# Fitting a minibinder to a MerR family transcriptional regulator

The starting design is a 65-residue minibinder that lays two helices against a mostly helical patch of a MerR family transcriptional regulator. All structures and outcomes here are computed, and nothing has been measured in a lab.

Target sequence: MQIAEAAAESGLSIDTIRFYERSGMLPPLARDARGWRQFSGDALDWLRVLGNLRKTGMPLEDVRRFAASANGPLAETQAAMAERLAILRAHAARLEAKRAEIETCSAYLDHKIAIYSGMGVPQ

Starting binder: SNEDIQLVKDALPMAYNIIEEAEADDDDDDDDVDDDIKIIVGFLRDDGVSEDLIDLFLALVAAHQ

Computed backbone of the complex, before any changes:
């Protein structure tokens, strides 16, 4: 498929896909006889992985390191897989810390709401 | 915030590498460099980085050129 269809199917902009290619975040893409980028089903699946990592709030440099590890010549080694797992775990810990902060904020609001509700303030 | 500062600090090497690769390759399109810097800025905005820190990022990138 061409880049416009890959953008529609992945939910990424054409400019973002071009940036990912130039930044070494995609595997090598085939070109057709016209010189246009060809996206296989595997390439589309990969674009969706990168998009989903960004949707979790993973910083761009962490996504780039993850992608470089996955597309590099050592990608299937235990060391490279451990590197990718460490990136995922570090981001999961960031998300957990944010969840705990939100929980603390919500508990405080619940306390304030209970106080004003006990004073008979109309809803 | 410290997280926002770190996001900018991590983005600078990406931008510097884009500029340096374009300078090393006579066939590179200067519009591609500008487009890539705009994409990085878009990611910083998506991550909640303030416009003041984004302006600092762009100033540092411009000074590198």
């Amino acid at each position: 498929m061409q880049i416009a269809e890959a953008a529609a199917e992945s939910g990424l902009s054409i400019d973002t896909i071009r940036f990912y290619e130039r930044s070494g975040m995609l595997p090598p893409l085939a070109r057709d006889a016209r010189g246009w980028r060809q996206f296989s089903g595997d390439a589309l699946d990969w674009l969706r992985v990168l998009g989903n990592l960004r949707k979790t709030g993973m910083p761009l440099e962490d996504v780039r390191r993850f992608a470089a590890s996955a597309n590099g010549p050592l990608a299937e080694t235990q060391a490279a897989m451990a590197e990718r797992l460490a990136i995922l775990r570090a981001h999961a810990a960031r998300l957990e810390a944010k969840r705990a902060e939100i929980e603390t904020c919500s508990a405080y609001l619940d306390h304030k709401i209970a106080i004003y509700s006990g004073m008979g303030v109309p809803q | 915030s410290n997280e926002d500062i770190q996001l900018v600090k991590d983005a600078l090497p990406m931008a510097y590498n884009i500029i340096e690769e374009a300078e090393a390759d006579d066939d590179d399109d200067d519009d591609d460099v500008d487009d890539d810097i705009k994409i990085i800025v878009g990611f910083l905005r998506d991550d909640g980085v303030s416009e003041d820190l984004i302006d600092l990022f762009l100033a540092l990138v411009a000074a590198h050129q």

On the binder's first helix, Leu7, Asp10 and Met14 follow the target from Pro59 to Arg64. On the second, Ile39, Ile40 and Phe43 gather around target Phe19, while Asp32, Asp36 and Asp47 form salt bridges with target Arg18, Arg22 and Arg54, respectively. Each mutant is built from, and compared with, the best design so far, called the incumbent.

## The core around target Phe19

The first mutant has isoleucine in place of Met14 and valine in place of Ile39. The methionine lies against target Phe19, Leu60, Glu61 and Arg64, and Ile39 touches target Asp15 and Phe19. This mutant is predicted to bind more tightly and becomes the incumbent.

Ile14 keeps the methionine's partners, and Val39 adds target Thr16. Elsewhere, binder Ile18, Ile40 and Phe43 pick up target Phe19, Leu60 and Thr16, respectively. Shorter side chains may let the helices settle closer, though neither swap can be credited separately.

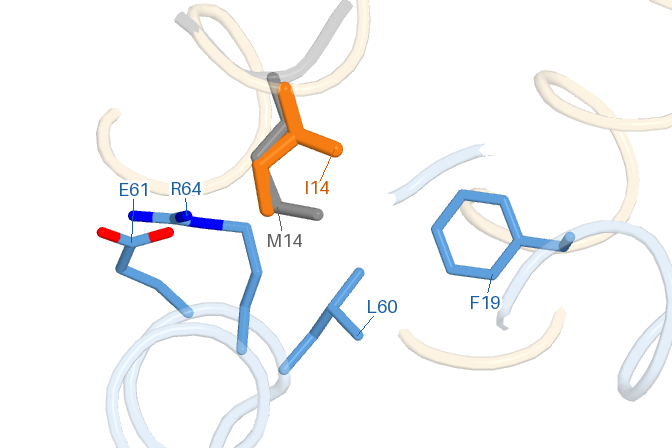
Isoleucine (orange) in place of Met14 (gray), with target Phe19, Leu60, Glu61 and Arg64 in blue. In every panel, a dashed line is a polar contact in that particular model; only those that persist from model to model count as bonds in the text.

Next comes glutamine in place of Phe43, which contacts target Thr16, Phe19, Tyr20, Arg54 and Leu60. The swap is predicted to destabilize the complex greatly. Gln43 keeps the backbone hydrogen bond to target Arg54, adds another hydrogen bond to it and still meets Leu60, but loses the other partners. A polar amide apparently cannot make up for a ring nestled against two aromatic residues.

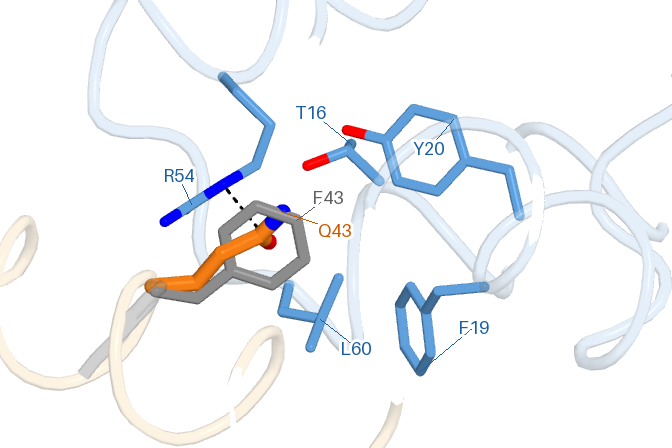
Glutamine in place of Phe43, with target Thr16, Phe19, Tyr20, Arg54 and Leu60.

Another mutant puts tryptophan in place of both Val39, which rests on target Asp15, Thr16 and Phe19, and Asp47, which pairs with target Arg54. The combination is computed to be highly unfavorable, and no reliable bound arrangement emerges. Crowding in the core, loss of the salt bridge or both could be responsible.

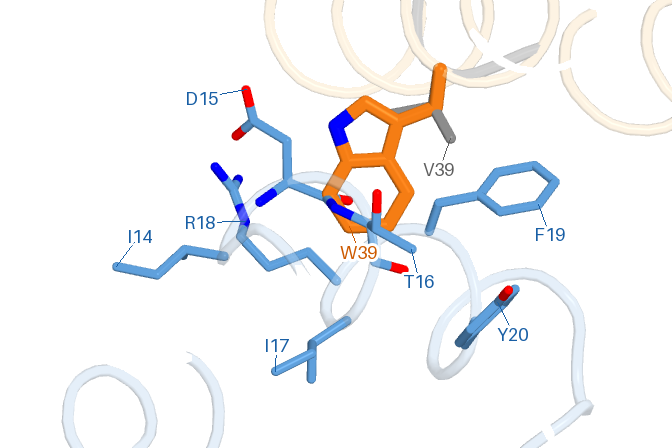
Tryptophan in place of Val39, overlaid on the earlier design's pose beside target residues Ile14 through Tyr20.

## The flanks at target Arg54 and Glu61

Histidine in place of Asp47 alters only the residue that forms a salt bridge with target Arg54. The modelled interaction gets much weaker, and the binder's placement becomes uncertain. Histidine is bulkier and carries no negative charge, so it is probably a poor partner for arginine.

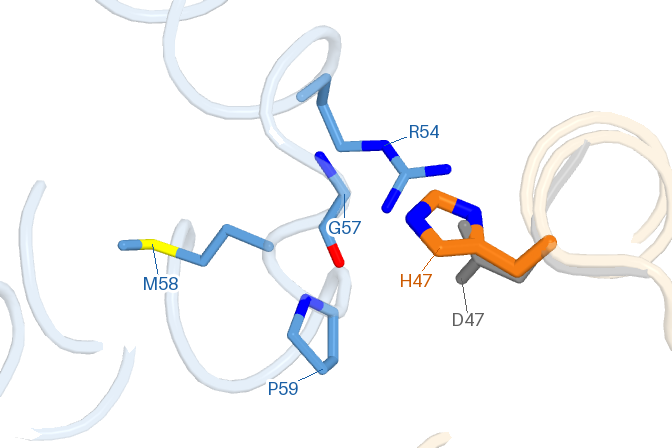
Histidine in place of Asp47, overlaid on the earlier design's pose near target Arg54, Gly57, Met58 and Pro59.

On the first helix, asparagine in place of Asp10 neutralizes a side chain lying against target Glu61. Predicted binding is essentially unchanged, and the incumbent stays. Asn10 makes the same contact, which suggests that repulsion between the two acids costs little.

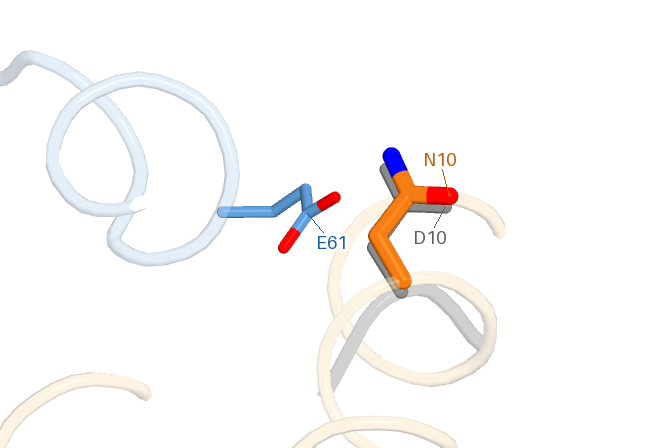
Asparagine in place of Asp10, beside target Glu61.

Lysine in place of Ile14 changes the residue that touches target Phe19, Leu60, Glu61 and Arg64. The predicted effect is strongly negative, with no dependable pose to inspect. Although the target's glutamate could attract a lysine, its two hydrophobic residues and its arginine likely make this a poor home for a positive charge.

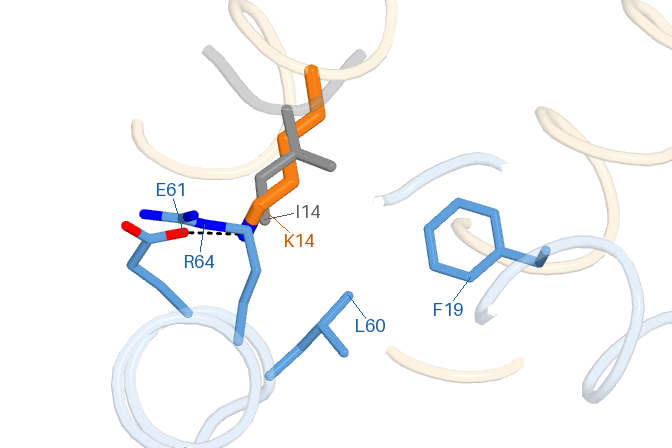
Lysine in place of Ile14, with target Phe19, Leu60, Glu61 and Arg64.

Glycine in place of Asp47 removes the side chain paired with target Arg54. This mutant is predicted to bind far more weakly. Gly47 only grazes target Gly57 and Lys98, and binder Asp46 takes over the salt bridge. Meanwhile, binder Ile14 loses target Phe19, and Val39 loses target Asp15 and Thr16. A bridge from the neighboring position seems unable to hold the core in the same fit, and glycine may also loosen the helix.

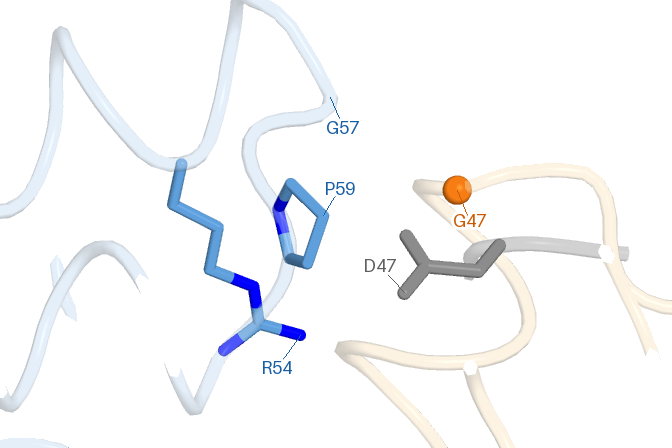
Glycine in place of Asp47, near target Arg54, Gly57 and Pro59.

With glutamine in place of Asp47, target Arg54 faces a longer, neutral partner. The swap is computed to be unfavorable. Gln47 hydrogen-bonds to the arginine, and the binder shifts: its Leu7 moves from target Pro59 to Leu60, its Ile14 leaves Leu60, and its Asp10 leaves Glu61. Binder Ile18 and Asp36 gain packing against target Arg22. The hydrogen bond may partly replace the salt bridge, which would explain why glutamine costs less than histidine or glycine.

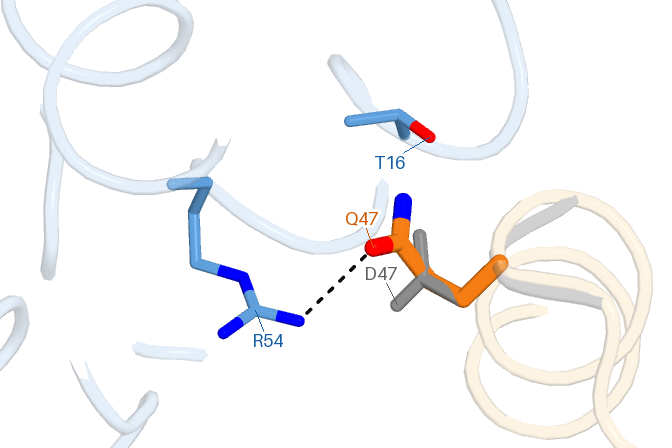
Glutamine in place of Asp47, with the old binder overlaid on the new pose near target Thr16 and Arg54.

## The surface from target Asp15 across to Pro59

Phenylalanine in place of Val39 brings a ring to the spot bordered by target Asp15, Thr16 and Phe19. The modelled interaction becomes far weaker, and the binder cannot be placed with confidence. Both side chains are hydrophobic, so size and shape are the likely problem.

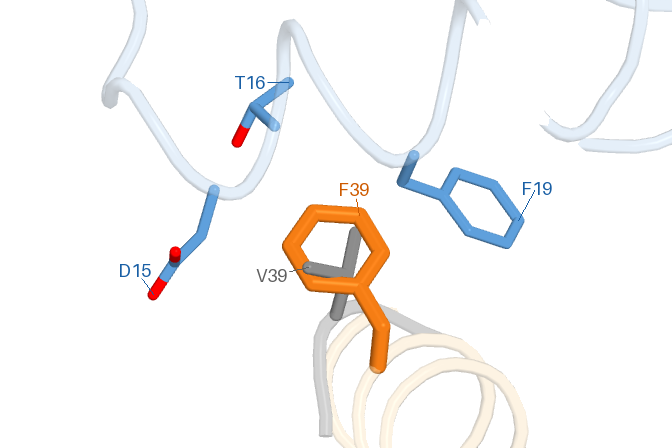
Phenylalanine in place of Val39, with target Asp15, Thr16 and Phe19.

The next mutant combines isoleucine in place of Val39, on that same patch, with glutamine in place of Asp47, the partner of target Arg54. It is predicted to bind more weakly. Ile39 touches target Arg18 and Phe19, Gln47 hydrogen-bonds to Arg54, and the pose shifts, taking binder Ile14 off target Leu60 and Glu61. The glutamine alone already brings a shift and a predicted loss, so the isoleucine need not be at fault.

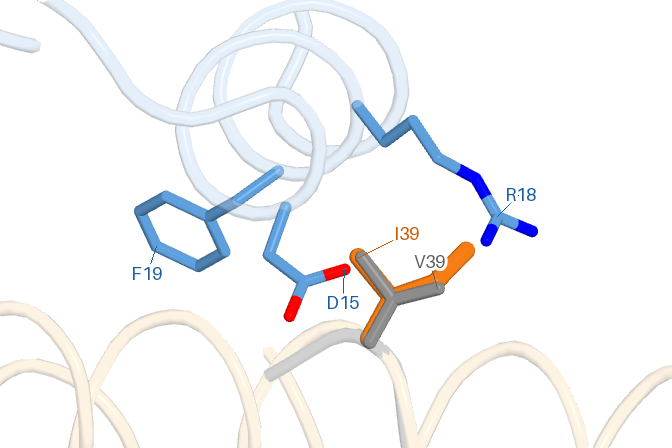
Isoleucine in place of Val39, with the old binder overlaid on the new pose near target Asp15, Arg18 and Phe19.

Tyrosine in place of Ile14 sets an aromatic side chain among target Phe19, Leu60, Glu61 and Arg64. This is predicted to destabilize the complex. Tyr14 keeps the hydrophobic contacts and hydrogen-bonds to target Glu61 and Arg64, but binder Asp36 loses target Phe19 and Ile40 loses target Leu60. The ring may prop the second helix away, costing more than the hydrogen bonds return.

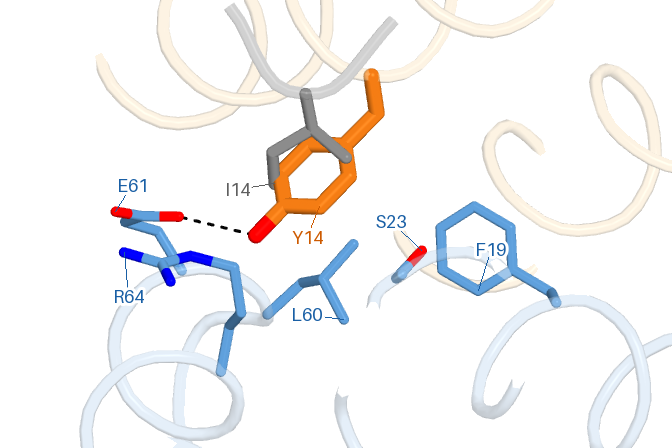
Tyrosine in place of Ile14, with target Phe19, Ser23, Leu60, Glu61 and Arg64.

Phenylalanine in place of Leu7 enlarges the residue resting on Pro59, in a target loop. The predicted effect is negative. Phe7 sits on the same proline, so the contacts do not explain the loss.

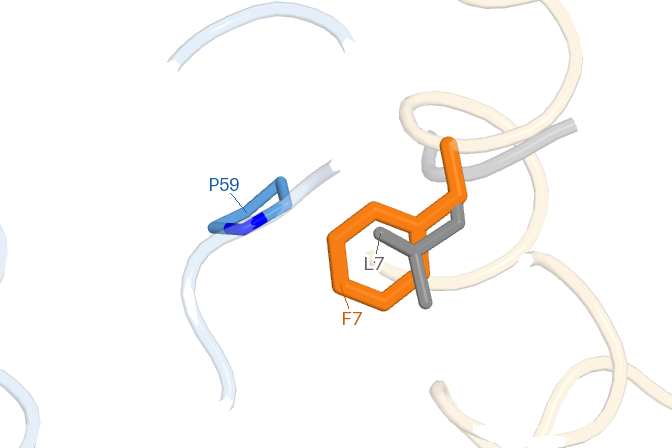
Phenylalanine in place of Leu7, beside target Pro59.

Tryptophan in place of Leu7, together with histidine in place of Asp10, changes the residues touching target Pro59 and Glu61. The pair is computed to be very unfavorable and yields no trustworthy pose. Too much bulk at position 7 would fit the phenylalanine result, but the histidine may contribute too.

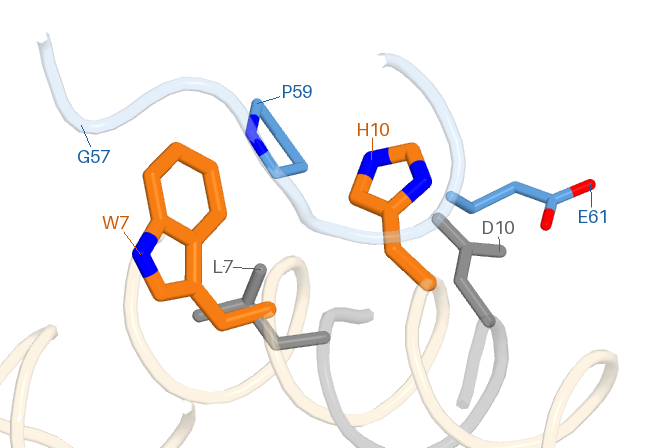
Tryptophan in place of Leu7 and histidine in place of Asp10, near target Gly57, Pro59 and Glu61.

Tyrosine in place of Val39 presents a ring and a hydroxyl to the valine's partners, target Asp15, Thr16 and Phe19. The mutant is predicted to bind much more weakly, and its position on the target is unresolved. As with phenylalanine, the simplest reading is that a ring has no room here.

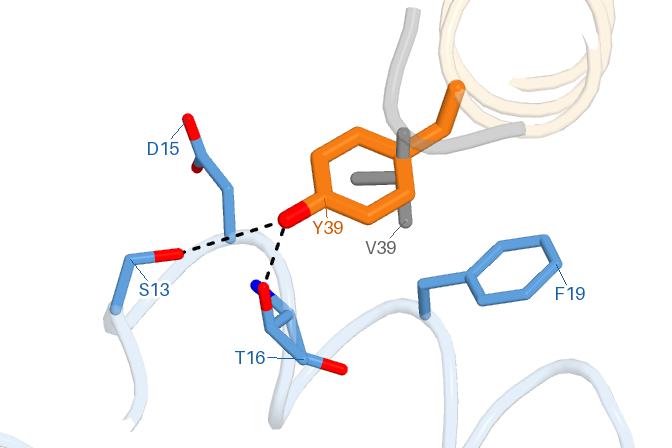
Tyrosine in place of Val39, with target Ser13, Asp15, Thr16 and Phe19.

## Along the binder's first helix

Leucine in place of Ile18 moves the branch point of a side chain touching target Phe19. The swap is predicted to stabilize the complex and is carried forward. Leu18 keeps that contact and also reaches target Arg22. Branching farther from the backbone may suit this surface, and leucine generally favors helices more than isoleucine does.

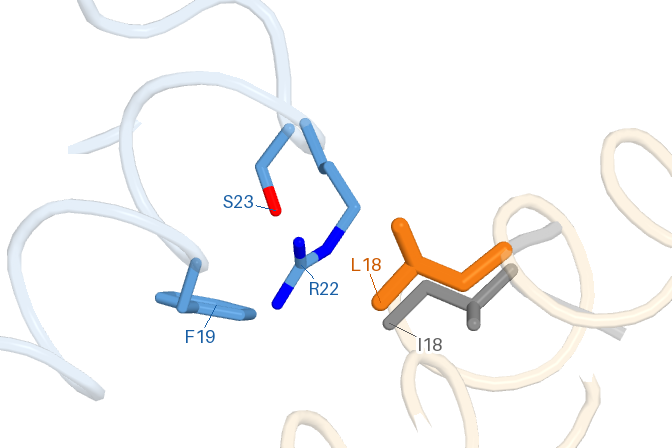
Leucine in place of Ile18, with target Phe19, Arg22 and Ser23.

Glycine in place of Asp10 deletes the side chain lying against target Glu61. The modelled interaction gets stronger, making this mutant the incumbent. Gly10 hardly meets the glutamate, binder Ile14 loses contact with it, and Leu18 gains target Ser23. Since asparagine makes no real difference, charge removal alone is an unlikely explanation. Losing the bulk may instead let the helix settle differently.

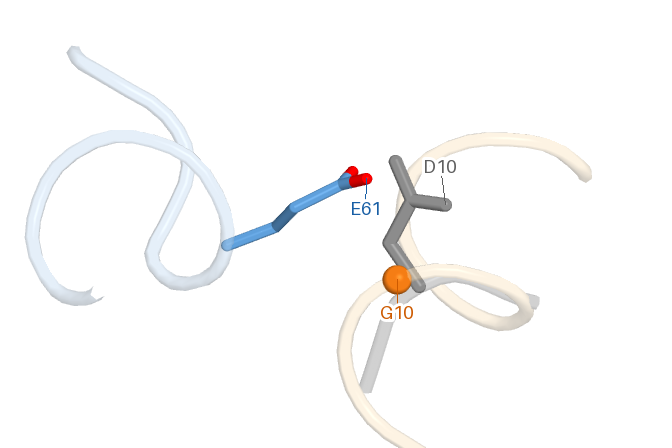
Glycine in place of Asp10, beside target Glu61.

## The whole interface

The best design has glycine in place of Asp10, isoleucine in place of Met14, leucine in place of Ile18 and valine in place of Ile39. It is predicted to bind far more tightly than the start, and its interface is modelled with confidence.

Final binder: SNEDIQLVKGALPIAYNLIEEAEADDDDDDDDVDDDIKVIVGFLRDDGVSEDLIDLFLALVAAHQ

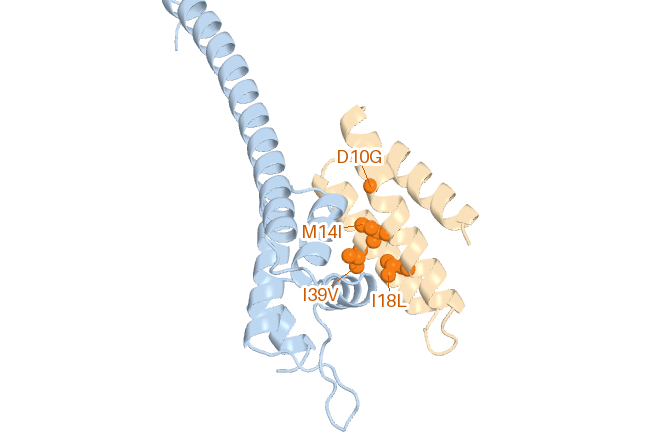
The final complex, with the target pale blue, the binder pale orange and the side chains that differ from the start as orange spheres.

The predictions favor a closely fitted hydrophobic core over target Phe19 and Leu60. On the binder, that means an aromatic ring at 43, compact aliphatic side chains at 14 and 39, and leucine at 18, with Leu7 covering target Pro59. Binder Ile40 also belongs to this core, though no mutant tests it.

At the rim, they favor aspartate at binder position 47 to pair with target Arg54, and glycine at 10. Salt bridges from binder Asp32 and Asp36 to target Arg22, and from binder Glu3 to target Lys98, appear in the final model but are untested, as is a possible repulsion between binder Asp35 and target Asp15.

The predictions argue against aromatic rings at binder positions 7, 14 and especially 39, a positive charge at 14, a polar replacement for Phe43, and giving up the charge at 47. In these models, a new hydrogen bond does not repay lost core packing or a lost salt bridge.